Nanobody mutants against a CP12 domain protein: a worked series

Target, CP12 domain-containing protein from Synechococcus elongatus: MTLTLQDRITEARSEAHQTCATFGKDDPQCRVAWDILEELQAEAAHHPEKTLREKAYRNYCDEFPNADECRMYDV
Starting binder, a nanobody (a single antibody domain): EVQLQASGGGLVQAGGSLRLSCAASRSDLSYYGIGWYRQAPGKQRELVASILSSGRTYYPDSVKGRFAISRDNAENTVYLQMNSLKPEDTAVYYCNTVEGAIDGFWGQGTQVTVSS

Predicted starting complex, target first:
């Protein structure tokens, strides 16, 4: 069920585009959506290795859900 | 899918400058974080500059102070100004979205050659 960073960026971009087109650039909904998009882009730019490992980990655990390394995250 | 075209490369003497361009024909780049990357023969591709949709920029130490990335949303183009060029800057330079680079989508690059 966990989205990759790239999936989250794609969703955040779509939300920013829609809210800013619908409500205008000065509306709080547009500004919040834009801020979320920028923060996700910053993570992708600074931590590409973490993002690739996270994606590979999700794909592996989707295929082998009972593997030891596929336990739920401690949160 | 974002289609990006890198251009502006060429041959320049050490200490010289070049400005590279990254243009999109179909996507509004104002919603994208863009990075410039380079790959020399036999080496791995490396990030040399990035600019987020907000205009925030990042550089590795190897080029900080010499390279400047900028965005012109009216022209839908991202630029890389390269100053004080060194022979070790010789590489093919690519631009990509920050997520596209992670996913492995690469277009054509532009050759930069710095002679001594």
């Amino acid at each position: 069920m966990t989205l990759t960073l790239q999936d989250r960026i794609t969703e955040a971009r779509s939300e920013a585009h829609q809210t800013c087109a619908t409500f205008g650039k000065d509306d709080p909904q547009c500004r919040v959506a834009w801020d979320i998009l920028e923060e996700l882009q910053a993570e992708a730019a600074h931590h590409p290795e973490k993002t690739l490992r996270e994606k590979a980990y999700r794909n592996y655990c989707d295929e082998f859900p009972n593997a030891d390394e596929c336990r739920m995250y401690d949160v | 899918e974002v289609q990006l075209q890198a251009s502006g490369g060429g041959l320049v003497q050490a200490g010289g400058s070049l400005r590279l361009s990254c243009a999109a024909s179909r996507s509004d780049l104002s919603y994208y974080g863009i990075g410039w990357y380079r790959q020399a023969p036999g080496k791995q591709r490396e990030l040399v500059a990035s600019i987020l949709s907000s205009g925030r920029t990042y550089y590795p130490d190897s080029v900080k102070g010499r390279f400047a990335i900028s965005r012109d949303n009216a022209e839908n183009t991202v630029y890389l100004q390269m100053n004080s060029l060194k022979p070790e800057d010789t590489a093919v330079y690519y631009c990509n979205t920050v997520e596209g680079a992670i996913d492995g989508f690469w277009g054509q690059g532009t050759q930069v050659t710095v002679s001594s």

Every structure and every outcome here is computed, not measured: each verdict on binding is a prediction drawn from a modelled interface. Whether any of these designs really binds is unknown. CP12 proteins are small regulators of carbon fixation in photosynthetic organisms. Residues are numbered sequentially along each chain.

The site lies on the target's helices and mixes several chemistries. Arg13 and Lys55 are positive and Glu38 is negative. Trp34 and His17 offer aromatic surface, Gln6 and Gln41 are polar, and Ala42, Ala44 and Ala45 form a low, greasy patch. The binder meets this surface with its three variable loops, CDR1, CDR2 and CDR3. In the starting model, Tyr31 in CDR1 lies against Arg13, His17 and Trp34, CDR2 runs along Glu38, Gln41 and Ala42, and CDR3 places acids near Arg13 and Lys55. The starting design is the first "current lead"; each mutant below is compared with the lead of its moment.

1. Is the mutant with glycine in place of Tyr31, tyrosine in place of Ser50 and leucine in place of Asp103 predicted to strengthen or weaken binding to the target?
Prediction: Weaken it, by a large margin; the current lead stays. In the lead, Tyr31 (CDR1) packs against target Arg13, His17 and Trp34, and its backbone hydrogen-bonds to Arg13 and Gln41. Ser50 (CDR2) only grazes Ala45. Asp103 (CDR3) hydrogen-bonds to Gln6 and forms a salt bridge with Lys55. The mutant has no reliable modelled placement, so no new contacts can be read. Glycine removes an aromatic side chain and leucine removes a charge, which probably hurts, but the three edits cannot be separated.

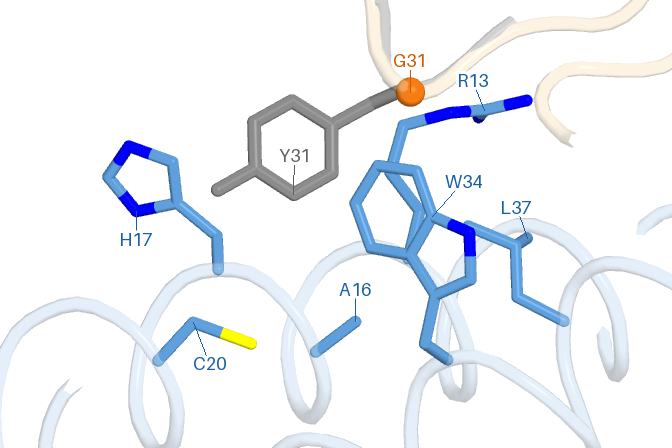
Glycine in place of binder Tyr31, near target Arg13, His17 and Trp34; old side chain gray, new one orange, target residues blue, with the variant laid onto the earlier pose. Dashes in these pictures mark polar contacts in a single prediction; a bond that most other predictions lack is treated as absent in the text.

2. Describe the binding consequence of valine in place of Tyr31, aspartate in place of Tyr32 and methionine in place of Ser53.
Prediction: Decline, and a large one; the lead is unchanged. Besides the Tyr31 contacts, the lead has Tyr32 (CDR1) packed on target Arg13, and Ser53 (CDR2) packed on Trp34 with hydrogen bonds to Gln41 from both backbone and side chain. The model cannot place this mutant with confidence. Valine lacks the aromatic ring of tyrosine and methionine cannot replace serine's polar hydrogen bond, so both are plausible contributors.

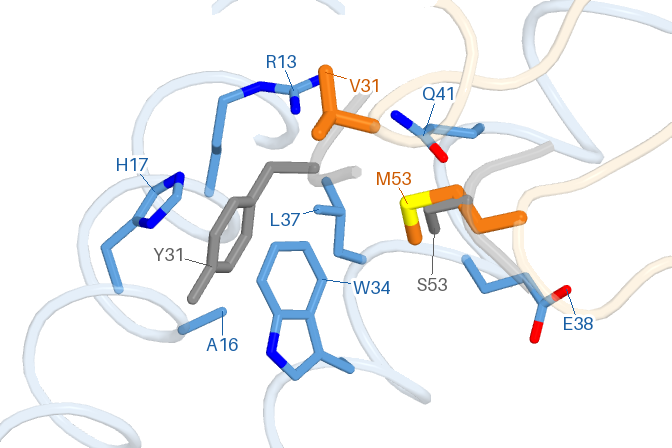
Valine in place of binder Tyr31 and methionine in place of Ser53, near target Arg13, His17, Trp34 and Gln41.

3. Is the effect on affinity of aspartate in place of Tyr32, isoleucine in place of Leu52 and serine in place of Tyr58 positive, negative or null?
Prediction: Negative, strongly so; nothing is carried forward. Tyr32 packs on target Arg13, Leu52 (CDR2) on Gln41 and Ala42, and Tyr58 (also CDR2) on His46. No trustworthy pose emerges for the mutant. Aspartate might be expected to attract positive Arg13, yet any such attraction does not rescue the trio. Serine for Tyr58 also gives up a large aromatic surface, a likely cost.

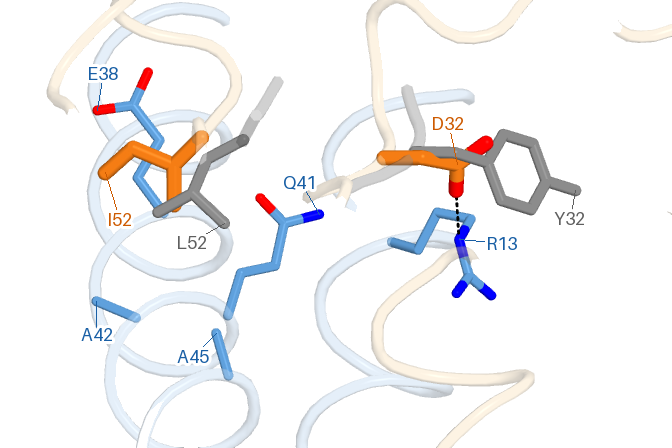
Isoleucine in place of binder Leu52 and aspartate in place of Tyr32, near target Arg13, Gln41 and Ala42.

4. What happens to binding if we go with lysine in place of Leu52, and nothing else?
Prediction: It gets much weaker, and the lead stays. Leu52 sits in CDR2, where it packs on target Gln41 and Ala42. With lysine there, the modelled complex is no longer confident. This is a single edit, so the loss belongs to it. The likely reason is polarity: lysine is long enough to reach, but it brings a charge to a spot where leucine offered a greasy side chain.

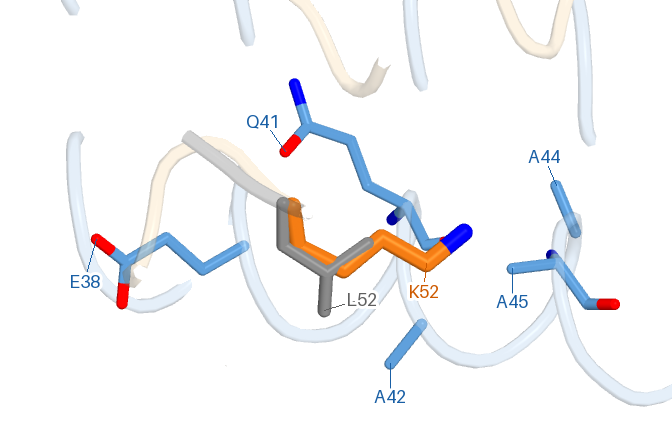
Lysine in place of binder Leu52, near target Glu38, Gln41 and Ala42, with the variant laid onto the earlier pose.

5. Characterise the effect on binding of tyrosine in place of Ser50 alone.
Prediction: Unfavourable, with a large loss; Ser50 is kept in the lead. This CDR2 serine hardly meets the target, only brushing Ala45, so it has little contact to lose. Even so, the mutant has no dependable pose. Tyrosine is far bulkier than serine, and crowding in this particular setting is a reasonable guess, though the contacts do not demonstrate it.

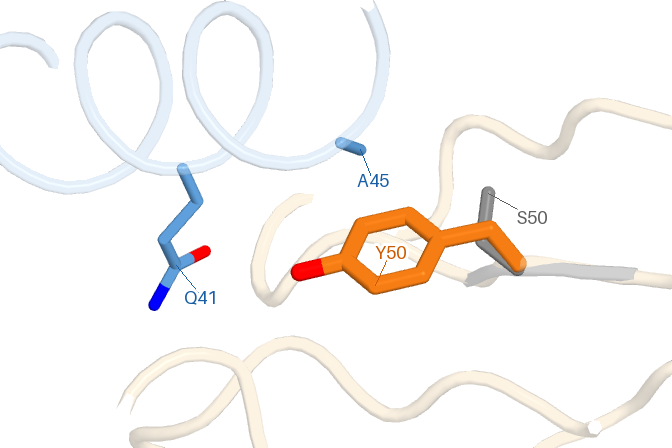
Tyrosine in place of binder Ser50, near target Gln41 and Ala45, with the variant laid onto the earlier pose.

6. Gain, loss or no change from phenylalanine in place of Tyr58, leucine in place of Val98 and alanine in place of Ile102?
Prediction: No change to speak of; the lead is retained. The binder settles in a different pose. Phe58 packs on target Ala42 as well as His46, whereas Tyr58 met only His46. In CDR3, Leu98 keeps Gln41 but loses Ala44 and Ala45. Ala102 has no steady contact, where Ile102 packed on Gln6, Ala44, Pro48, Thr51 and Leu52. The shifted pose may offset these losses, but the contacts do not settle how.

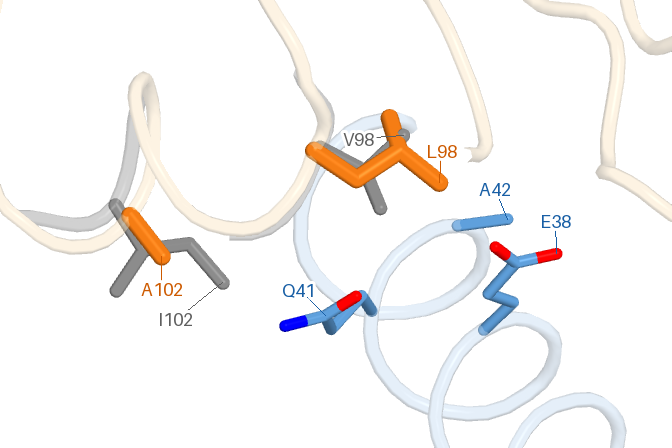
Leucine in place of binder Val98 and alanine in place of Ile102, near target Glu38, Gln41 and Ala42, with the old binder laid onto the new pose.

7. Is threonine in place of Tyr32 predicted to strengthen or weaken binding to the target?
Prediction: Weaken it, and heavily; the lead does not move. Tyr32, in CDR1, has one recorded partner, target Arg13, against which it packs. The threonine mutant has no confident placement. Because this edit stands alone, it shows that the tyrosine matters to the model. Threonine is small and not aromatic, so it probably cannot cover the arginine in the same way.

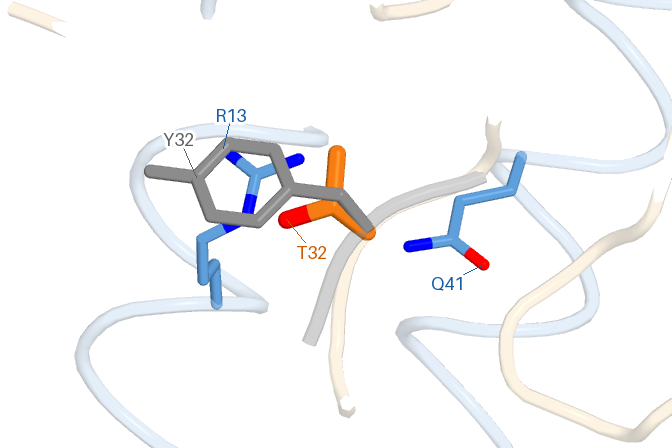
Threonine in place of binder Tyr32, near target Arg13 and Gln41, with the variant laid onto the earlier pose.

8. Describe the binding consequence of phenylalanine in place of Arg56.
Prediction: Decline, again a large one, and the lead keeps its arginine. Arg56 is a CDR2 residue at the edge of the interface, with only a slight touch on target Ala42. Its replacement leaves the model without a firm pose. The edit swaps a charged side chain for a greasy aromatic one, but so little contact was there beforehand that the size of the loss remains unexplained.

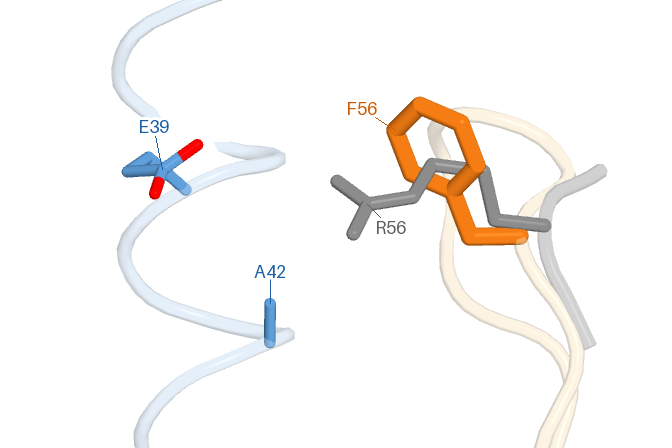
Phenylalanine in place of binder Arg56, near target Glu39 and Ala42, with the variant laid onto the earlier pose.

9. Is the effect on affinity of alanine in place of Leu52 positive, negative or null?
Prediction: Negative, by a wide margin; Leu52 remains in the lead. The leucine's packing on target Gln41 and Ala42 has no readable successor, since the mutant's pose is not reliable. Alanine is greasy like leucine but much smaller. Set beside the lysine mutant, this suggests that position 52 needs both bulk and a nonpolar character.

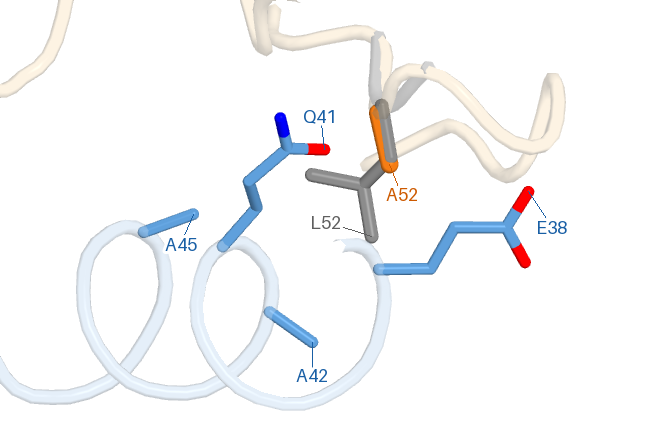
Alanine in place of binder Leu52, near target Glu38, Gln41 and Ala42, with the variant laid onto the earlier pose.

10. What happens to binding if we go with asparagine in place of Tyr31?
Prediction: Binding gets weaker, a plain loss rather than a drastic one; the lead stands. Tyr31 packs on target Arg13, His17 and Trp34 while its backbone hydrogen-bonds to Arg13 and Gln41. The asparagine version yields no pose firm enough to compare. Asparagine is polar and lacks an aromatic ring, so it is probably a poor match for Trp34 and His17. As a lone edit, it ties a loss directly to this position.

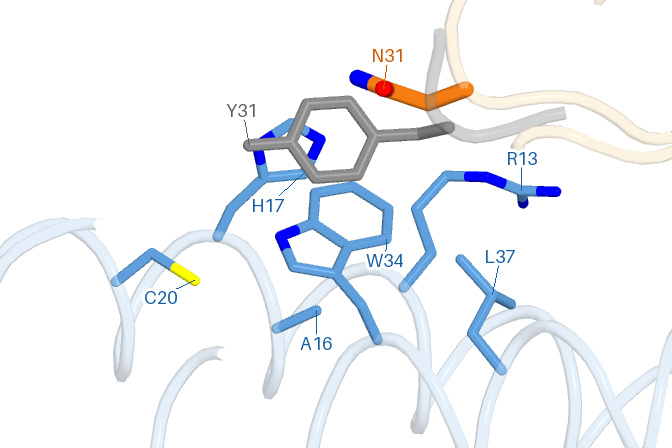
Asparagine in place of binder Tyr31, near target Arg13, His17 and Trp34.

11. Characterise the effect on binding of arginine in place of Tyr31, valine in place of Tyr58 and leucine in place of Ile102.
Prediction: Unfavourable, with a large drop; none of the edits is adopted. The lead uses Tyr31 against target Arg13, His17 and Trp34, Tyr58 against His46, and Ile102 in CDR3 against Gln6, Ala44, Pro48, Thr51 and Leu52. The mutant's placement is too uncertain to interpret. Arginine at 31 would bring a positive charge towards positive Arg13, a likely source of repulsion, though the other two edits may share the blame.

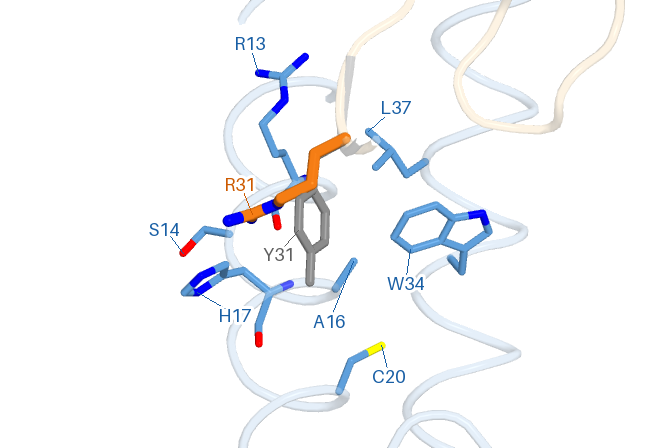
Arginine in place of binder Tyr31, near target Arg13, His17 and Trp34, with the variant laid onto the earlier pose.

12. Gain, loss or no change from alanine in place of Leu52, leucine in place of Ser54 and leucine in place of Glu99?
Prediction: Loss, and a large one; the lead is untouched. Leu52 packs on target Gln41 and Ala42. Ser54, also in CDR2, packs on Glu38 and hydrogen-bonds to it through its backbone. Glu99, in CDR3, packs on Gln6 and Ile9 and forms a salt bridge with Arg13. No confident complex is modelled. Alanine at 52 is already costly alone, so this mutant says little about the other two, although leucine cannot keep glutamate's charge pairing.

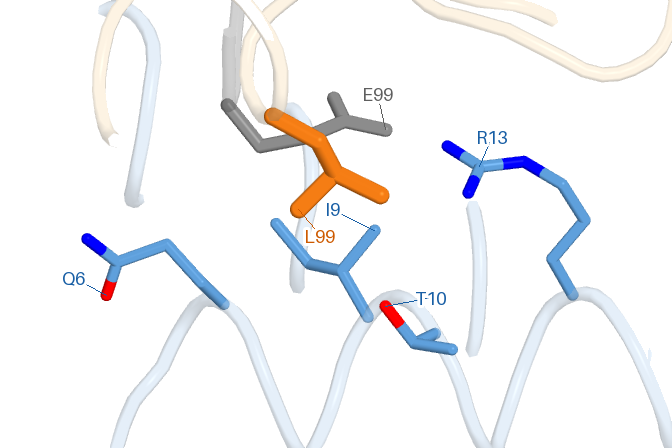
Leucine in place of binder Glu99, near target Gln6, Ile9 and Arg13, with the variant laid onto the earlier pose.

13. Is the mutant with isoleucine in place of Tyr31, aspartate in place of Gly33 and serine in place of Asp103 predicted to strengthen or weaken binding to the target?
Prediction: Weaken it, severely, so the lead carries on. Tyr31 supplies the aromatic packing described above, Gly33 in CDR1 only skims target Gln41, and Asp103 joins Gln6 by a hydrogen bond and Lys55 by a salt bridge. The mutant has no pose worth reading. Isoleucine is greasy but not aromatic, and serine has no charge for Lys55; either could contribute, and the edits were not tested apart.

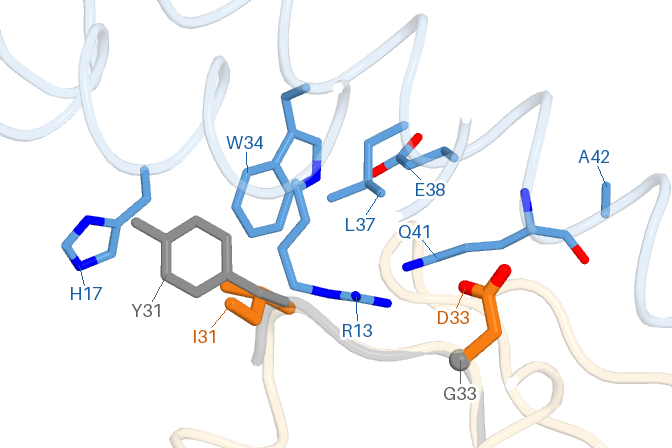
Isoleucine in place of binder Tyr31 and aspartate in place of Gly33, near target Arg13, His17, Trp34 and Gln41, with the variant laid onto the earlier pose.

14. Describe the binding consequence of leucine in place of Gly33, tyrosine in place of Ser50 and arginine in place of Ser54.
Prediction: Improvement, and a large one; this mutant becomes the current lead. Leu33 packs on target Gln41 and Ala45, where glycine barely reached. Tyr50 packs on Ala45 and His46 and hydrogen-bonds to His46. Arg54 keeps the backbone hydrogen bond to Glu38, packs on Trp34 and Glu38, and adds salt bridges with Asp35 and Glu38. In exchange, Leu52 loses its packing on Gln41, Ser53 its backbone hydrogen bond to Gln41, and Glu99 its packing on Gln6. Arginine's positive charge suits the two acids, but credit belongs to the trio. Tyrosine at 50 alone was a heavy loss, so its value appears to depend on its company.

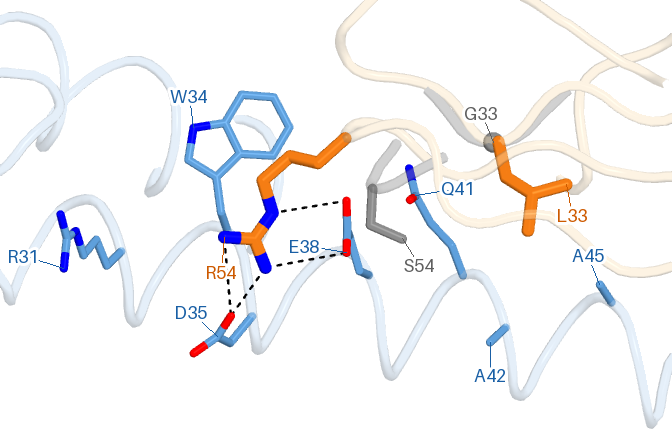
Arginine in place of binder Ser54 and leucine in place of Gly33, near target Trp34, Asp35, Glu38, Gln41 and Ala45.

15. Is the effect on affinity of asparagine in place of Ser53, isoleucine in place of Arg54 and proline in place of Glu99 positive, negative or null?
Prediction: Negative, and strongly; the new lead holds. In it, Ser53 packs on target Trp34 and Glu38 and hydrogen-bonds to Gln41, Arg54 pairs with Asp35 and Glu38, and Glu99 packs on Ile9 and pairs with Arg13. The mutant cannot be placed confidently. Isoleucine and proline are both uncharged, so losing salt bridges at two ends of the interface is a likely cause, though the shares are unknown.

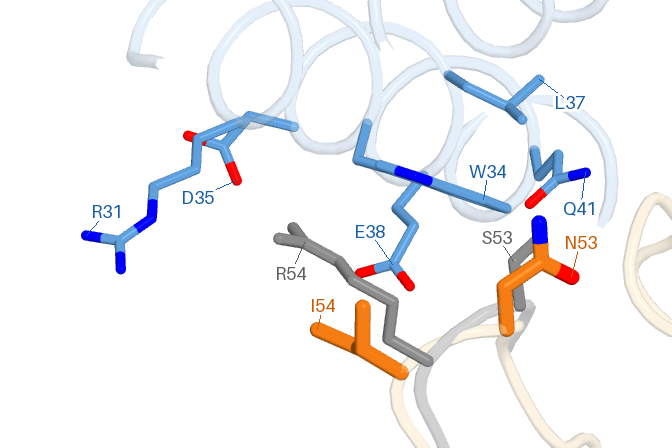
Isoleucine in place of binder Arg54 and asparagine in place of Ser53, near target Trp34, Asp35, Glu38 and Gln41, with the variant laid onto the earlier pose.

16. What happens to binding if we go with glutamate in place of Tyr32, glutamate in place of Ser53 and valine in place of Ile102?
Prediction: It becomes much weaker, and the lead is kept. Glu32 finds no steady contact, so Tyr32's packing on target Arg13 is gone. Glu53 still packs on Trp34 but loses Glu38 and the hydrogen bond to Gln41. Val102 keeps Thr51 and drops Gln6. Nearby, Tyr31 no longer packs on Arg13, His17 or Trp34. Tyr37 gains a side-chain hydrogen bond to the backbone of Ala45, and Leu47 packs on His46, but these do not compensate. A negative residue at 53 sits poorly beside negative Glu38, which may be part of the problem.

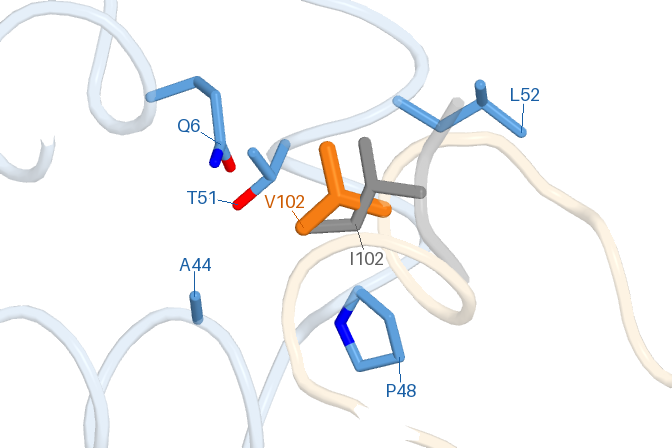
Valine in place of binder Ile102, near target Gln6, Thr51 and Leu52.

17. Characterise the effect on binding of glycine in place of Ser53.
Prediction: Favourable: binding improves, by a plain margin, and this mutant becomes the current lead. Glycine gives up serine's packing on target Trp34 and Glu38 and its hydrogen bond to Gln41. What appears instead is a backbone hydrogen bond from Gly53 to Glu38, and Tyr31 now also packs on Leu37. Glycine is the smallest residue, so it may ease crowding in this part of CDR2; that is an inference, but the edit stands alone and the gain is its own.

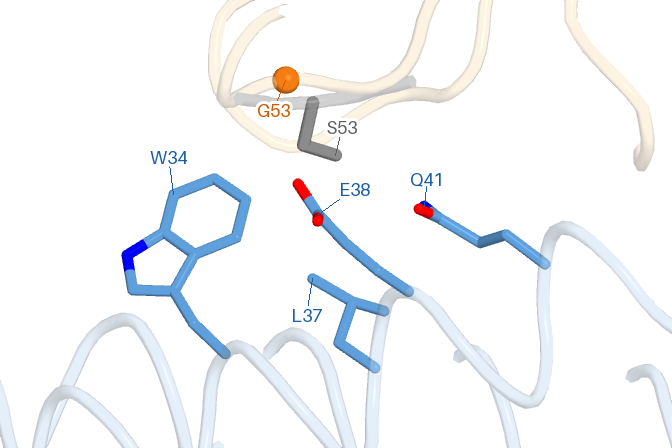
Glycine in place of binder Ser53, near target Trp34, Leu37, Glu38 and Gln41.

18. Gain, loss or no change from valine in place of Glu99?
Prediction: Loss, plain in size; the lead keeps its glutamate. Glu99's salt bridge with target Arg13 disappears, and Val99 packs on Gln6 and Ile9 instead. Other contacts shift too: Val98 adds Gln41, Ile102 adds Pro48 and Leu52, and Tyr31 loses Leu37. Several greasy contacts are gained, yet the prediction falls. The simplest reading is that they do not make up for the lost charge pairing with Arg13.

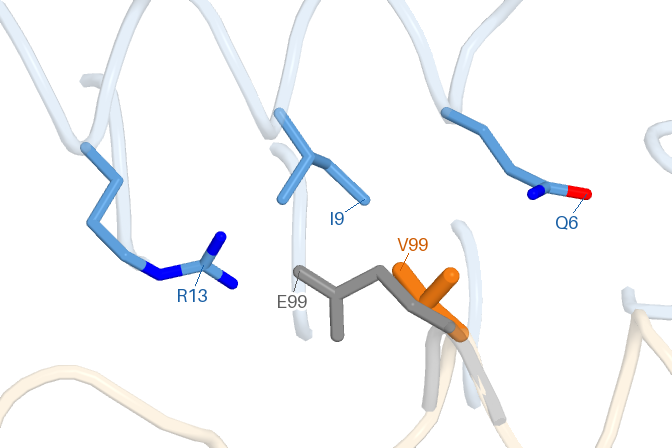
Valine in place of binder Glu99, near target Gln6, Ile9 and Arg13.

19. Is the mutant with glycine in place of Tyr31, serine in place of Tyr50 and serine in place of Arg54 predicted to strengthen or weaken binding to the target?
Prediction: Weaken it, by a large margin; the lead remains. Gly31 keeps the backbone hydrogen bonds to target Arg13 and Gln41 but loses all of tyrosine's packing on Arg13, Ala16, His17, Trp34 and Leu37. Ser50 barely meets His46, and its packing on Ala45 is gone. Ser54 hydrogen-bonds to Glu38 but has no charge for Asp35 or Glu38. Gly53 also loses its backbone hydrogen bond to Glu38. New contacts arise, with Arg56 pairing with Glu39, Val98 packing on Gln41 and Glu99 on Ile9, but they fall short. Lost aromatic surface and lost charge probably both count, in unknown proportion.

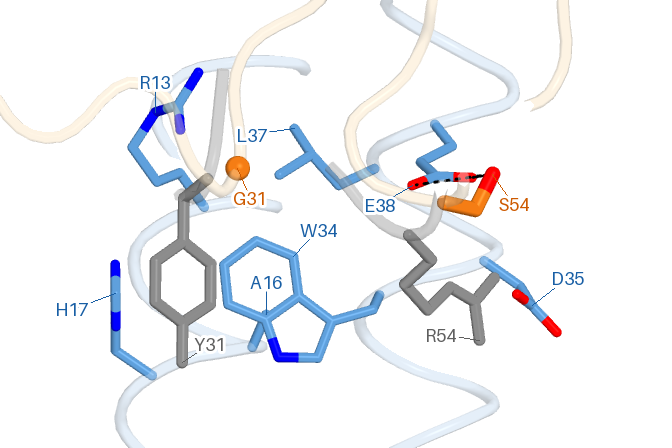
Glycine in place of binder Tyr31 and serine in place of Arg54, near target His17, Trp34, Asp35, Leu37 and Glu38.

The overall best is therefore the glycine-53 mutant, which also carries Leu33, Tyr50 and Arg54. It is predicted to bind far better than the starting design, and its modelled interface is confident.

Final design: EVQLQASGGGLVQAGGSLRLSCAASRSDLSYYLIGWYRQAPGKQRELVAYILGRGRTYYPDSVKGRFAISRDNAENTVYLQMNSLKPEDTAVYYCNTVEGAIDGFWGQGTQVTVSS

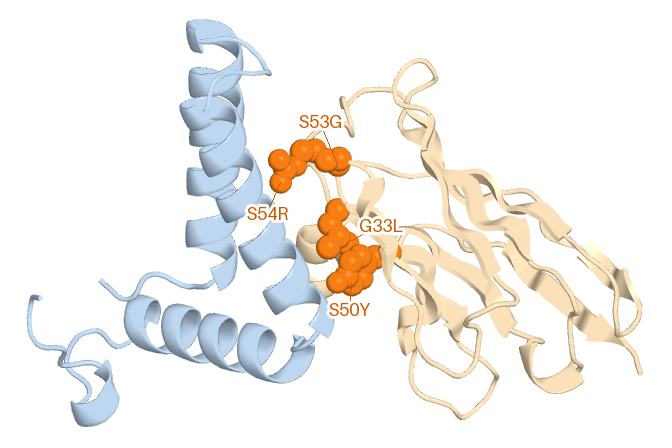
The whole final complex, target pale blue and binder pale orange, with the side chains that differ from the start shown as orange spheres.

What does this target want from a binder? The predictions favor an aromatic CDR1. Tyr31 covers Arg13, Ala16, His17, Trp34 and Leu37, and no replacement tried there held up: asparagine lost on its own, while glycine, valine, arginine and isoleucine lost in company. Tyr32 belongs over Arg13. Threonine alone was costly, and the acids tried there, always alongside other edits, never paid off.

Along CDR2, position 52 favors a bulky greasy residue, since both lysine and alanine failed alone. Position 53 favors glycine. Position 54 appears to favor a positive side chain facing Asp35 and Glu38, although arginine was only ever added or removed with other edits. Tyr50, meeting Ala45 and His46, looks useful beside Leu33 and Arg54 but harmful when placed alone in the starting design. Arg56 is best left alone, for reasons the contacts do not reveal. An aromatic residue at 58 suits His46, with phenylalanine tolerated in one combination.

In CDR3, keep a negative charge at 99 for Arg13; valine there lost even while adding greasy contacts. Asp103, which pairs with Lys55, is probably worth keeping, but it was never tested alone. The evidence at 98 and 102 is looser, because changing both together with 58 left the prediction about level.

Above all, the predictions favor matching charge with opposite charge and aromatic surface with aromatic side chains, and they warn against trading either for small or merely greasy residues. They also suggest retesting a failed edit once its neighbours have changed.